Interviewer: What is the target?

Designer: ACR, a COG1399 protein from Prevotellaceae, possibly just one domain of it.

Interviewer: And the site?

Designer: A largely acidic surface of helices, loops and strands, with some aromatic and aliphatic side chains. Structures and binding outcomes here are all computed, not measured, and may be mistaken.

Interviewer: The target sequence is MGSSEVYKIDLKALEQGQNVLEFDFDDAFFQSLETAEVQHGRLHTTVTVNRTDDYFDLDFHTVGSVVVPCDLCLDDMDQPIEADCRMAAKFGESYSEEDDLVTVAEEEGILDIAWFVYESIELNIPIKHVHAPGKCNPAMISMLEAHSATRSSGDEDENAVDPRWEALSDLRLEE

The starting 63-residue minibinder is MENFTPREKRLLRRNLARLRRIMKKAKKRGYSFELFMKKYKPFFESHKFFRYLYEKIKKIAAQ

Structure prediction before any mutation:
Amino acid sequence: MGSSEVYKIDLKALEQGQNVLEFDFDDAFFQSLETAEVQHGRLHTTVTVNRTDDYFDLDFHTVGSVVVPCDLCLDDMDQPIEADCRMAAKFGESYSEEDDLVTVAEEEGILDIAWFVYESIELNIPIKHVHAPGKCNPAMISMLEAHSATRSSGDEDENAVDPRWEALSDLRLEE
Amino acid sequence: MENFTPREKRLLRRNLARLRRIMKKAKKRGYSFELFMKKYKPFFESHKFFRYLYEKIKKIAAQ
């Protein structure tokens, strides 16, 4: 395992009505995506595809865990994940993505689900994630407390409204 | 986009669509703008298409 070919669905081969597909994701998956934070995990995704003519409703249900750093002690922790994601696909002349609709080139008919599964996993990691009480590595806590210099990690102001979100969403590619 | 081939421009547009989708969802989940940028910085820097987008976003973030 380690080929991106594993995470592709041949939409043309699906039957009308309901199709159920199963996928497993491990460390190789995360490493192949070169993602910044998540490099390790083990998850199972069930994809339910409801095909009506050449329109595809996809429902992803992902269950498993990923490894992320604890926000308190900075040591690794297992983060349970249970994520649901819905999207639609249809055929067209060329590939495009808009919101949760993907248009796939009809002559190929292949949908690569890797990014959408990763997106669903990543967005379901809690914004603040720490070990259960008393489970932090005491050596890491003592080390952090022993250093009296300015700490590099600051508090995030999760309640701040930031107008840069709107400017970013309006970003256009210059021609 | 001055130095991108037509195929590279299509990939850049796809990645912009993906970035916008993640941003919308991250904002709804309560991410601050700074946390979002920090978390996705290495991802942006690993590919030239995302690096190009990152440089434009960084300009906005500096305002």
């Amino acid at each position: 395992m380690g080929s991106s070919e594993v995470y592709k669905i041949d939409l043309k081969a699906l039957e009308q009505g309901q199709n159920v597909l199963e996928f497993d994701f491990d460390d190789a998956f995360f490493q192949s995506l070169e993602t910044a934070e998540v490099q390790h995990g083990r998850l199972h995704t069930t994809v339910t595809v409801n095909r009506t003519d050449d329109y595809f409703d996809l429902d992803f249900h992902t269950v498993g865990s990923v490894v992320v750093p604890c926000d308190l002690c900075l040591d690794d922790m297992d983060q349970p994940i249970e994520a649901d994601c819905r999207m639609a696909a249809k055929f067209g002349e060329s590939y495009s993505e808009e919101d949760d609709l993907v248009t796939v080139a009809e002559e190929e008919g292949i949908l690569d689900i890797a990014w959408f599964v990763y997106e669903s996993i990543e967005l379901n990691i809690p914004i603040k994630h720490v070990h259960a009480p008393g489970k932090c590595n005491p050596a890491m806590i003592s080390m952090l407390e022993a250093h009296s210099a300015t700490r590099s990690s600051g508090d995030e102001d999760e309640n701040a409204v930031d107008p840069r979100w709107e400017a970013l969403s309006d970003l256009r590619l210059e021609e | 986009m001055e130095n991108f081939t037509p195929r590279e421009k299509r990939l850049l547009r796809r990645n912009l669509a993906r970035l916008r989708r993640i941003m919308k969802k991250a904002k709804k989940r309560g991410y601050s703008f700074e946390l979002f940028m920090k978390k996705y910085k290495p991802f942006f820097e690993s590919h030239k298409f995302f690096r190009y987008l990152y440089e434009k976003i960084k300009k906005i973030a500096a305002q």

The first step swaps the binder's Y40 for asparagine. What does Y40N do?

Designer: It scores below the start, which remains the parent sequence. Neither docks convincingly, so contacts can't explain why losing this ring in helix 2 hurts.

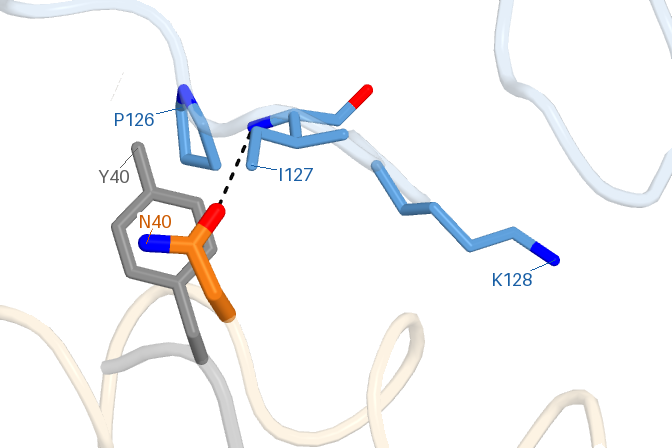
Y40N near target P126, I127 and K128, with the old binder overlaid on the new pose; old side chains are gray, new ones orange and target residues blue. Each close-up shows one of several predicted models, with close polar atoms joined by dashes; the text goes by what most predictions agree on, which may be fewer bonds.

Interviewer: And R14I, in helix 1?

Designer: Predicted binding is stronger, so this becomes the parent sequence. A credible pose emerges, with isoleucine against target Y95. A hydrophobic side chain probably suits that ring better than a charged one.

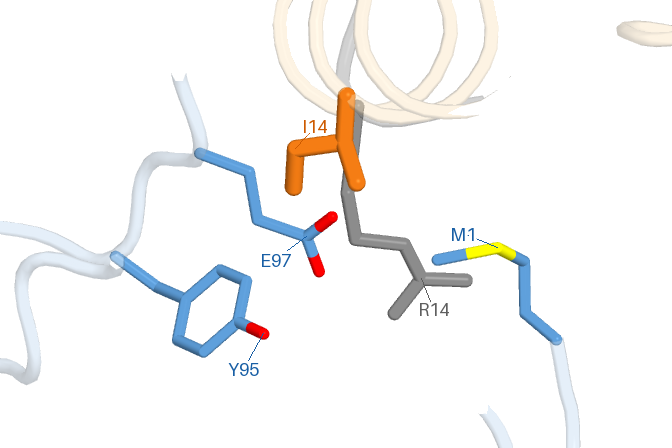
R14I beside target Y95 and E97.

Interviewer: What about K25R with S46Q?

Designer: The pair scores far below the parent sequence and is dropped. Binder K25 forms salt bridges with target D100 and E119 and touches L123, while S46 grazes target T35. The variant has no reliable pose despite keeping the charge, and either swap could be responsible.

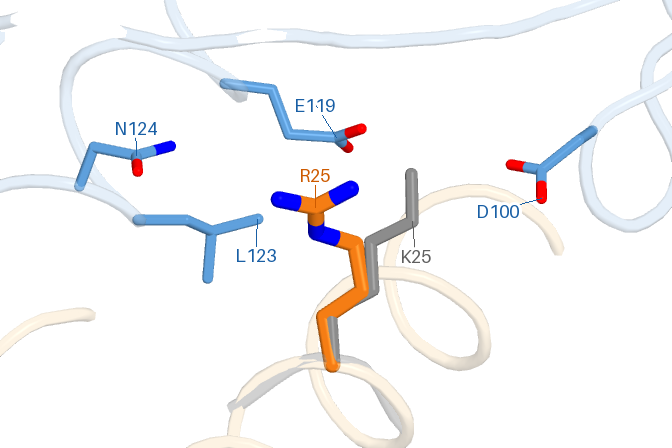
K25R near target D100, E119 and L123, overlaid on the earlier pose.

Interviewer: K27R, in helix 1?

Designer: Predicted affinity is about level, so lysine stays. Arginine keeps the packing on target W165 and trades contact with A160 for a salt bridge to E166, with no clear net benefit.

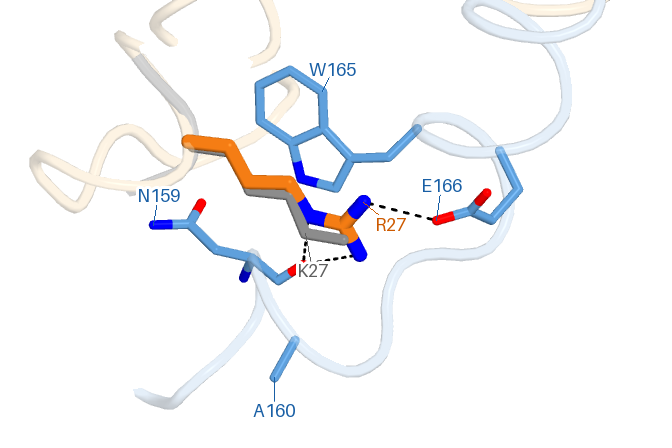
K27R with target A160, W165 and E166.

Interviewer: How do L19M and A61T fare together?

Designer: Predicted affinity increases, and both carry forward. In helix 1, methionine rests against target L168, which leucine hardly reaches. In helix 3, threonine packs against target R164, replacing a backbone hydrogen bond. Binder E2 also stops crowding the like-charged target E174, though binder I60 loses packing. Neither swap can claim the gain alone.

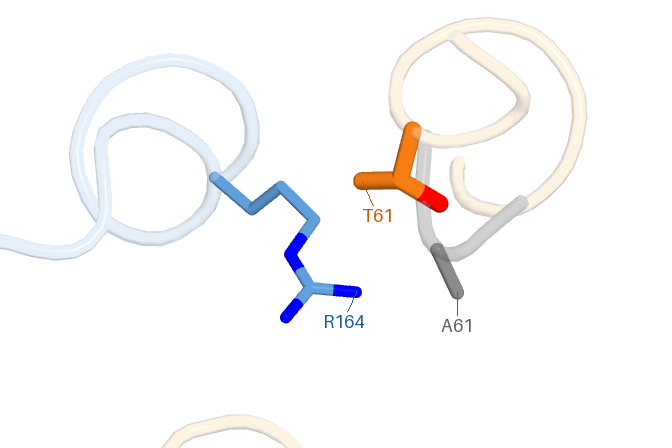
A61T beside target R164.

Interviewer: R29Q, late in helix 1?

Designer: It scores above the parent sequence and replaces it. Glutamine keeps arginine's packing and backbone hydrogen bond with target L123, but leaves N124. The benefit may lie elsewhere: binder R20 now engages target L168, and binder Y31 meets target W165, although other packing is lost.

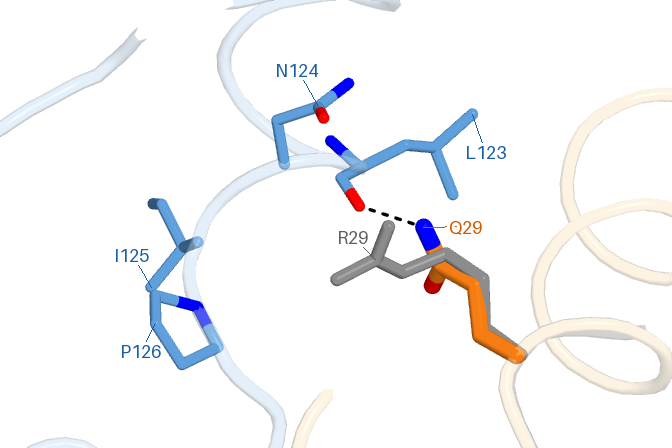
R29Q with target L123 and N124.

Interviewer: And S32Q, in the following loop?

Designer: Predicted binding is weaker, so serine stays. Both side chains only brush target N159 and W165, leaving the decline unexplained.

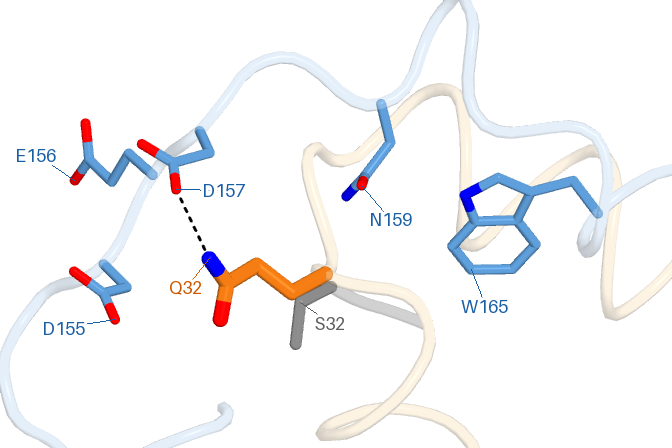
S32Q near target N159 and W165.

Interviewer: What happens with Y40F plus I57L?

Designer: The pair scores about even with the parent sequence and isn't kept. Phenylalanine lies against target E122 as tyrosine does, suggesting the hydroxyl matters little. In helix 3, leucine retains target L168 but loses A167.

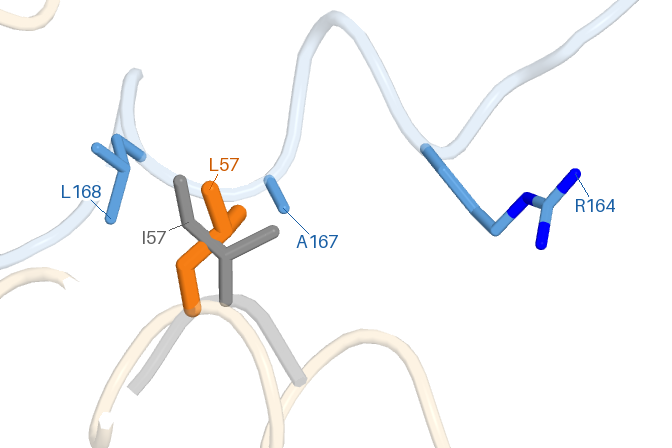
I57L near target A167 and L168.

Interviewer: I14K with G30N?

Designer: Predicted affinity decreases sharply, and both are discarded. Binder I14 sits against target Y95 and E97, and loop residue G30 makes a backbone hydrogen bond to target N159. The variant has no dependable pose. Restoring a charge at 14 may hurt, recalling the starting arginine, but so might losing glycine's flexibility.

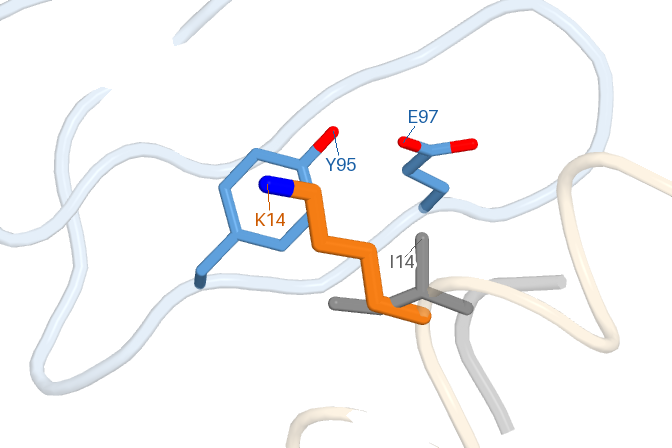
I14K near target Y95 and E97.

Interviewer: The next step combines L16K, L35Y, F36Y and T61V. The result?

Designer: It scores far below the parent sequence, which stands. Before the swaps, L16 contacts target L168 and L173, L35 skims target I127, F36 meets target W165, and T61 meets target R164. Afterwards, the pose is uncertain. Lysine between leucines is a plausible culprit, but no swap is isolated.

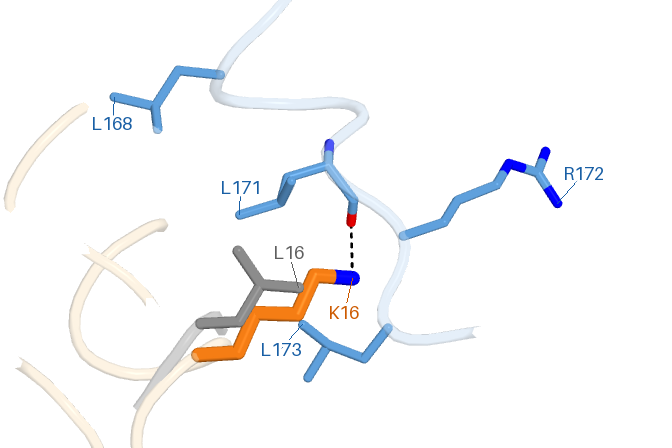
L16K near target L168 and L173.

Interviewer: L12E, early in helix 1?

Designer: Predicted binding is much weaker, so leucine stays. Glutamate still reaches target L173, but a carboxylate is probably a poor partner for that hydrophobic side chain. Binder L16 also loses target L173, and binder R20 loses target L168.

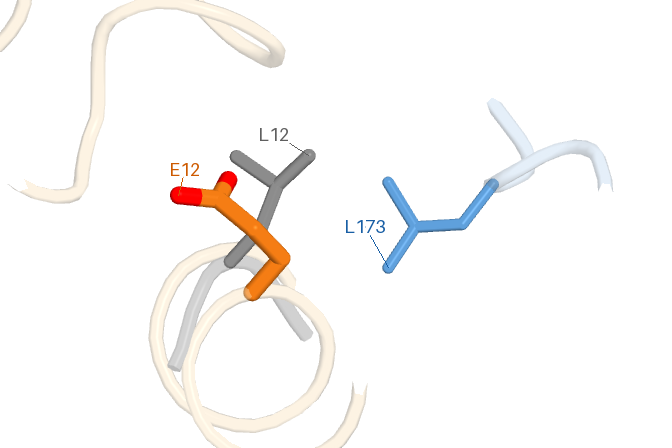
L12E beside target L173.

Interviewer: What about K27R, Q29K, F43I and S46K together?

Designer: Predicted affinity increases, making this the new parent sequence. R27 keeps target W165, moves its hydrogen bond from N159 to A160's backbone, and pairs with E166. K29 leaves target L123 to hydrogen-bond with N124. In helix 2, I43 exchanges target T35, W115 and Y118 for E37 and E122. Where serine makes only glancing contact, K46 lies along target T35 to E37, bonding to A36's backbone and forming a salt bridge with E37. Added positive charge plausibly suits this acidic surface, but the credit is shared, and K27R alone changes little in the earlier step.

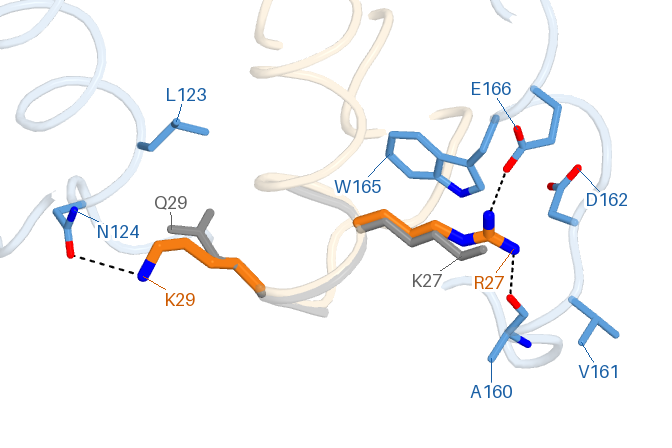
K27R and Q29K with target L123, N124, A160, W165 and E166.

Interviewer: A17K with R27Y?

Designer: That scores far below the parent sequence and is set aside, with no trustworthy pose. Binder A17 sits against target E97, where lysine might not fit, and tyrosine cannot reproduce R27's salt bridge to target E166. Either could matter.

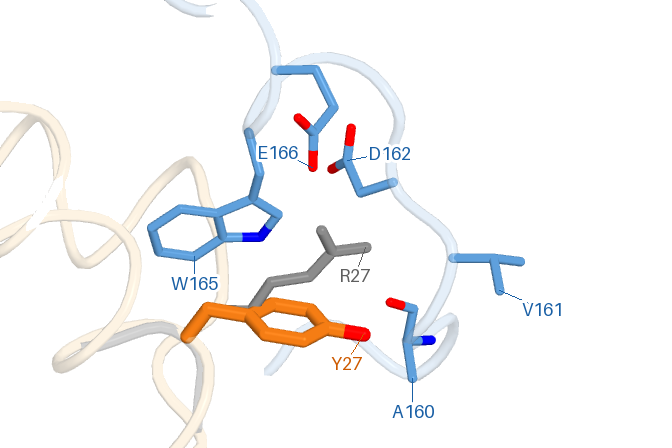
R27Y near target A160, W165 and E166, overlaid on the earlier pose.

Interviewer: And I57L by itself?

Designer: Predicted binding is essentially unchanged, so isoleucine stays. Leucine again keeps target L168 and gives up A167, suggesting either shape serves.

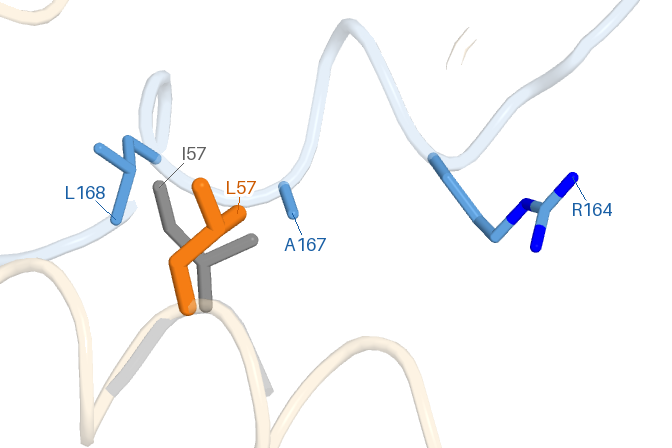
I57L beside target A167 and L168.

Interviewer: F36W, in helix 2?

Designer: Predicted affinity decreases steeply, and phenylalanine remains. Tryptophan adds target L168 to the contact with W165, but binder A26 loses W165, and binder K39 loses its salt bridge to target D71. The bigger ring may push its neighbors out of position.

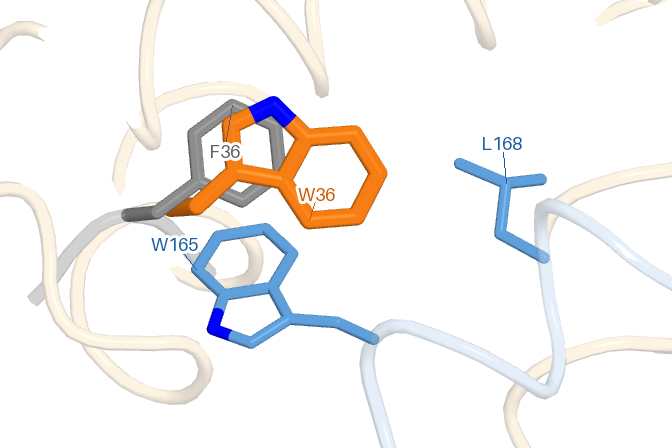
F36W with target W165 and L168.

Interviewer: R20K, in helix 1?

Designer: Predicted binding is far weaker, so arginine stays. It packs against target L168 and hydrogen-bonds to the backbone of L168 and L171. Lysine keeps L171 but shifts to S169, and binder L16 loses target L168 too. Arginine's broad guanidinium group probably holds this stretch in a way charge alone cannot.

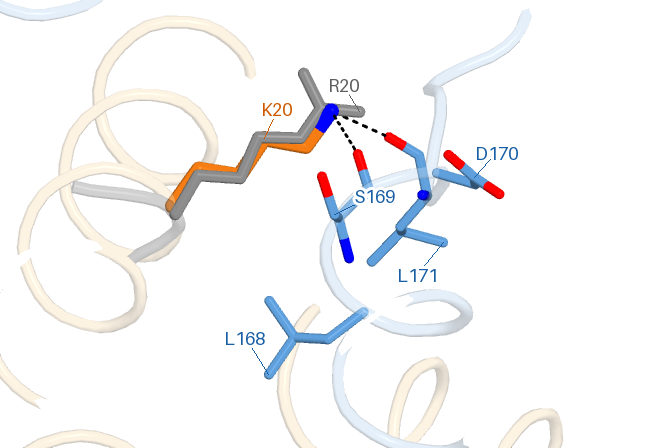
R20K with target L168, S169 and L171.

Interviewer: F33L with I43V, both in helix 2?

Designer: The pair scores far below the parent sequence and is dropped. Leucine keeps target R164 and W165 and adds L168, while valine trades target E37 and E122 for T35. Binder L16 and M19 both lose target L168. Smaller side chains may disturb the fit, though the swaps can't be separated.

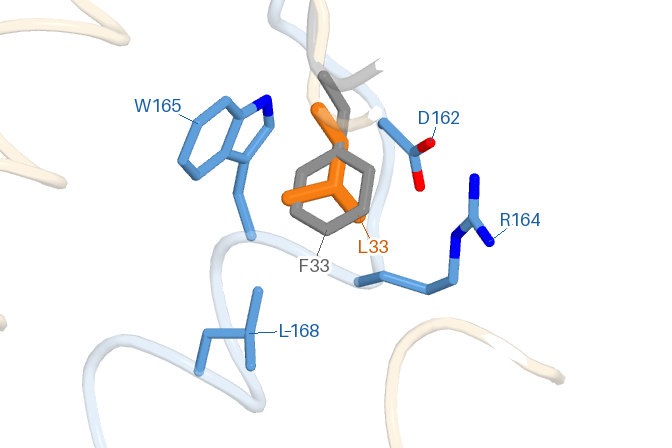
F33L near target R164, W165 and L168.

Interviewer: Which design comes out best overall?

Designer: The one carrying R14I, L19M, K27R, R29K, F43I, S46K and A61T. It scores far above the start, with a confidently modelled interface.

Its sequence is MENFTPREKRLLRINLARMRRIMKKARKKGYSFELFMKKYKPIFEKHKFFRYLYEKIKKITAQ

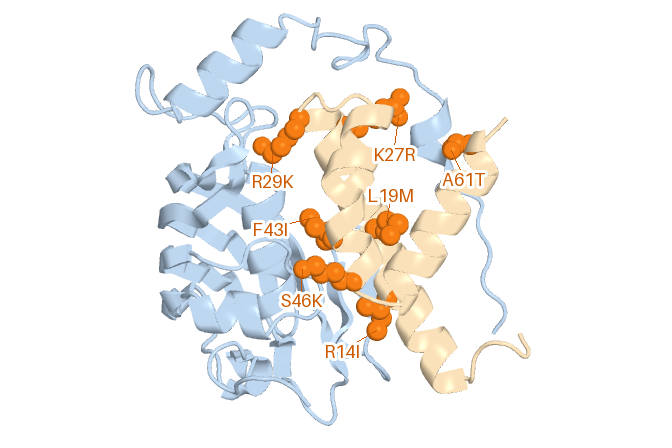
The final complex, with the target pale blue, the binder pale orange and side chains that differ from the start as orange spheres.

Interviewer: So what does this target want from a binder?

Designer: The predictions favor hydrophobic packing bordered by positive charge. Helix 1 carries much of the interface: binder I14 meets target Y95, while binder L12, L16 and M19 cover target L173 and L168. Binder M23, Y31, F33 and F36 gather around target W165, and either isoleucine or leucine serves at binder position 57.

Binder R20 is best left as arginine, gripping the target backbone. Basic binder residues 13, 18, 21, 24, 25, 27, 39 and 46 pair with target acids, though an extra salt bridge alone needn't help.

The predictions argue against charge at binder positions 12 and 14, and tryptophan at 36. Lysine at 16 and smaller side chains at 33 and 43 are also suspect, but that evidence comes only from combined swaps.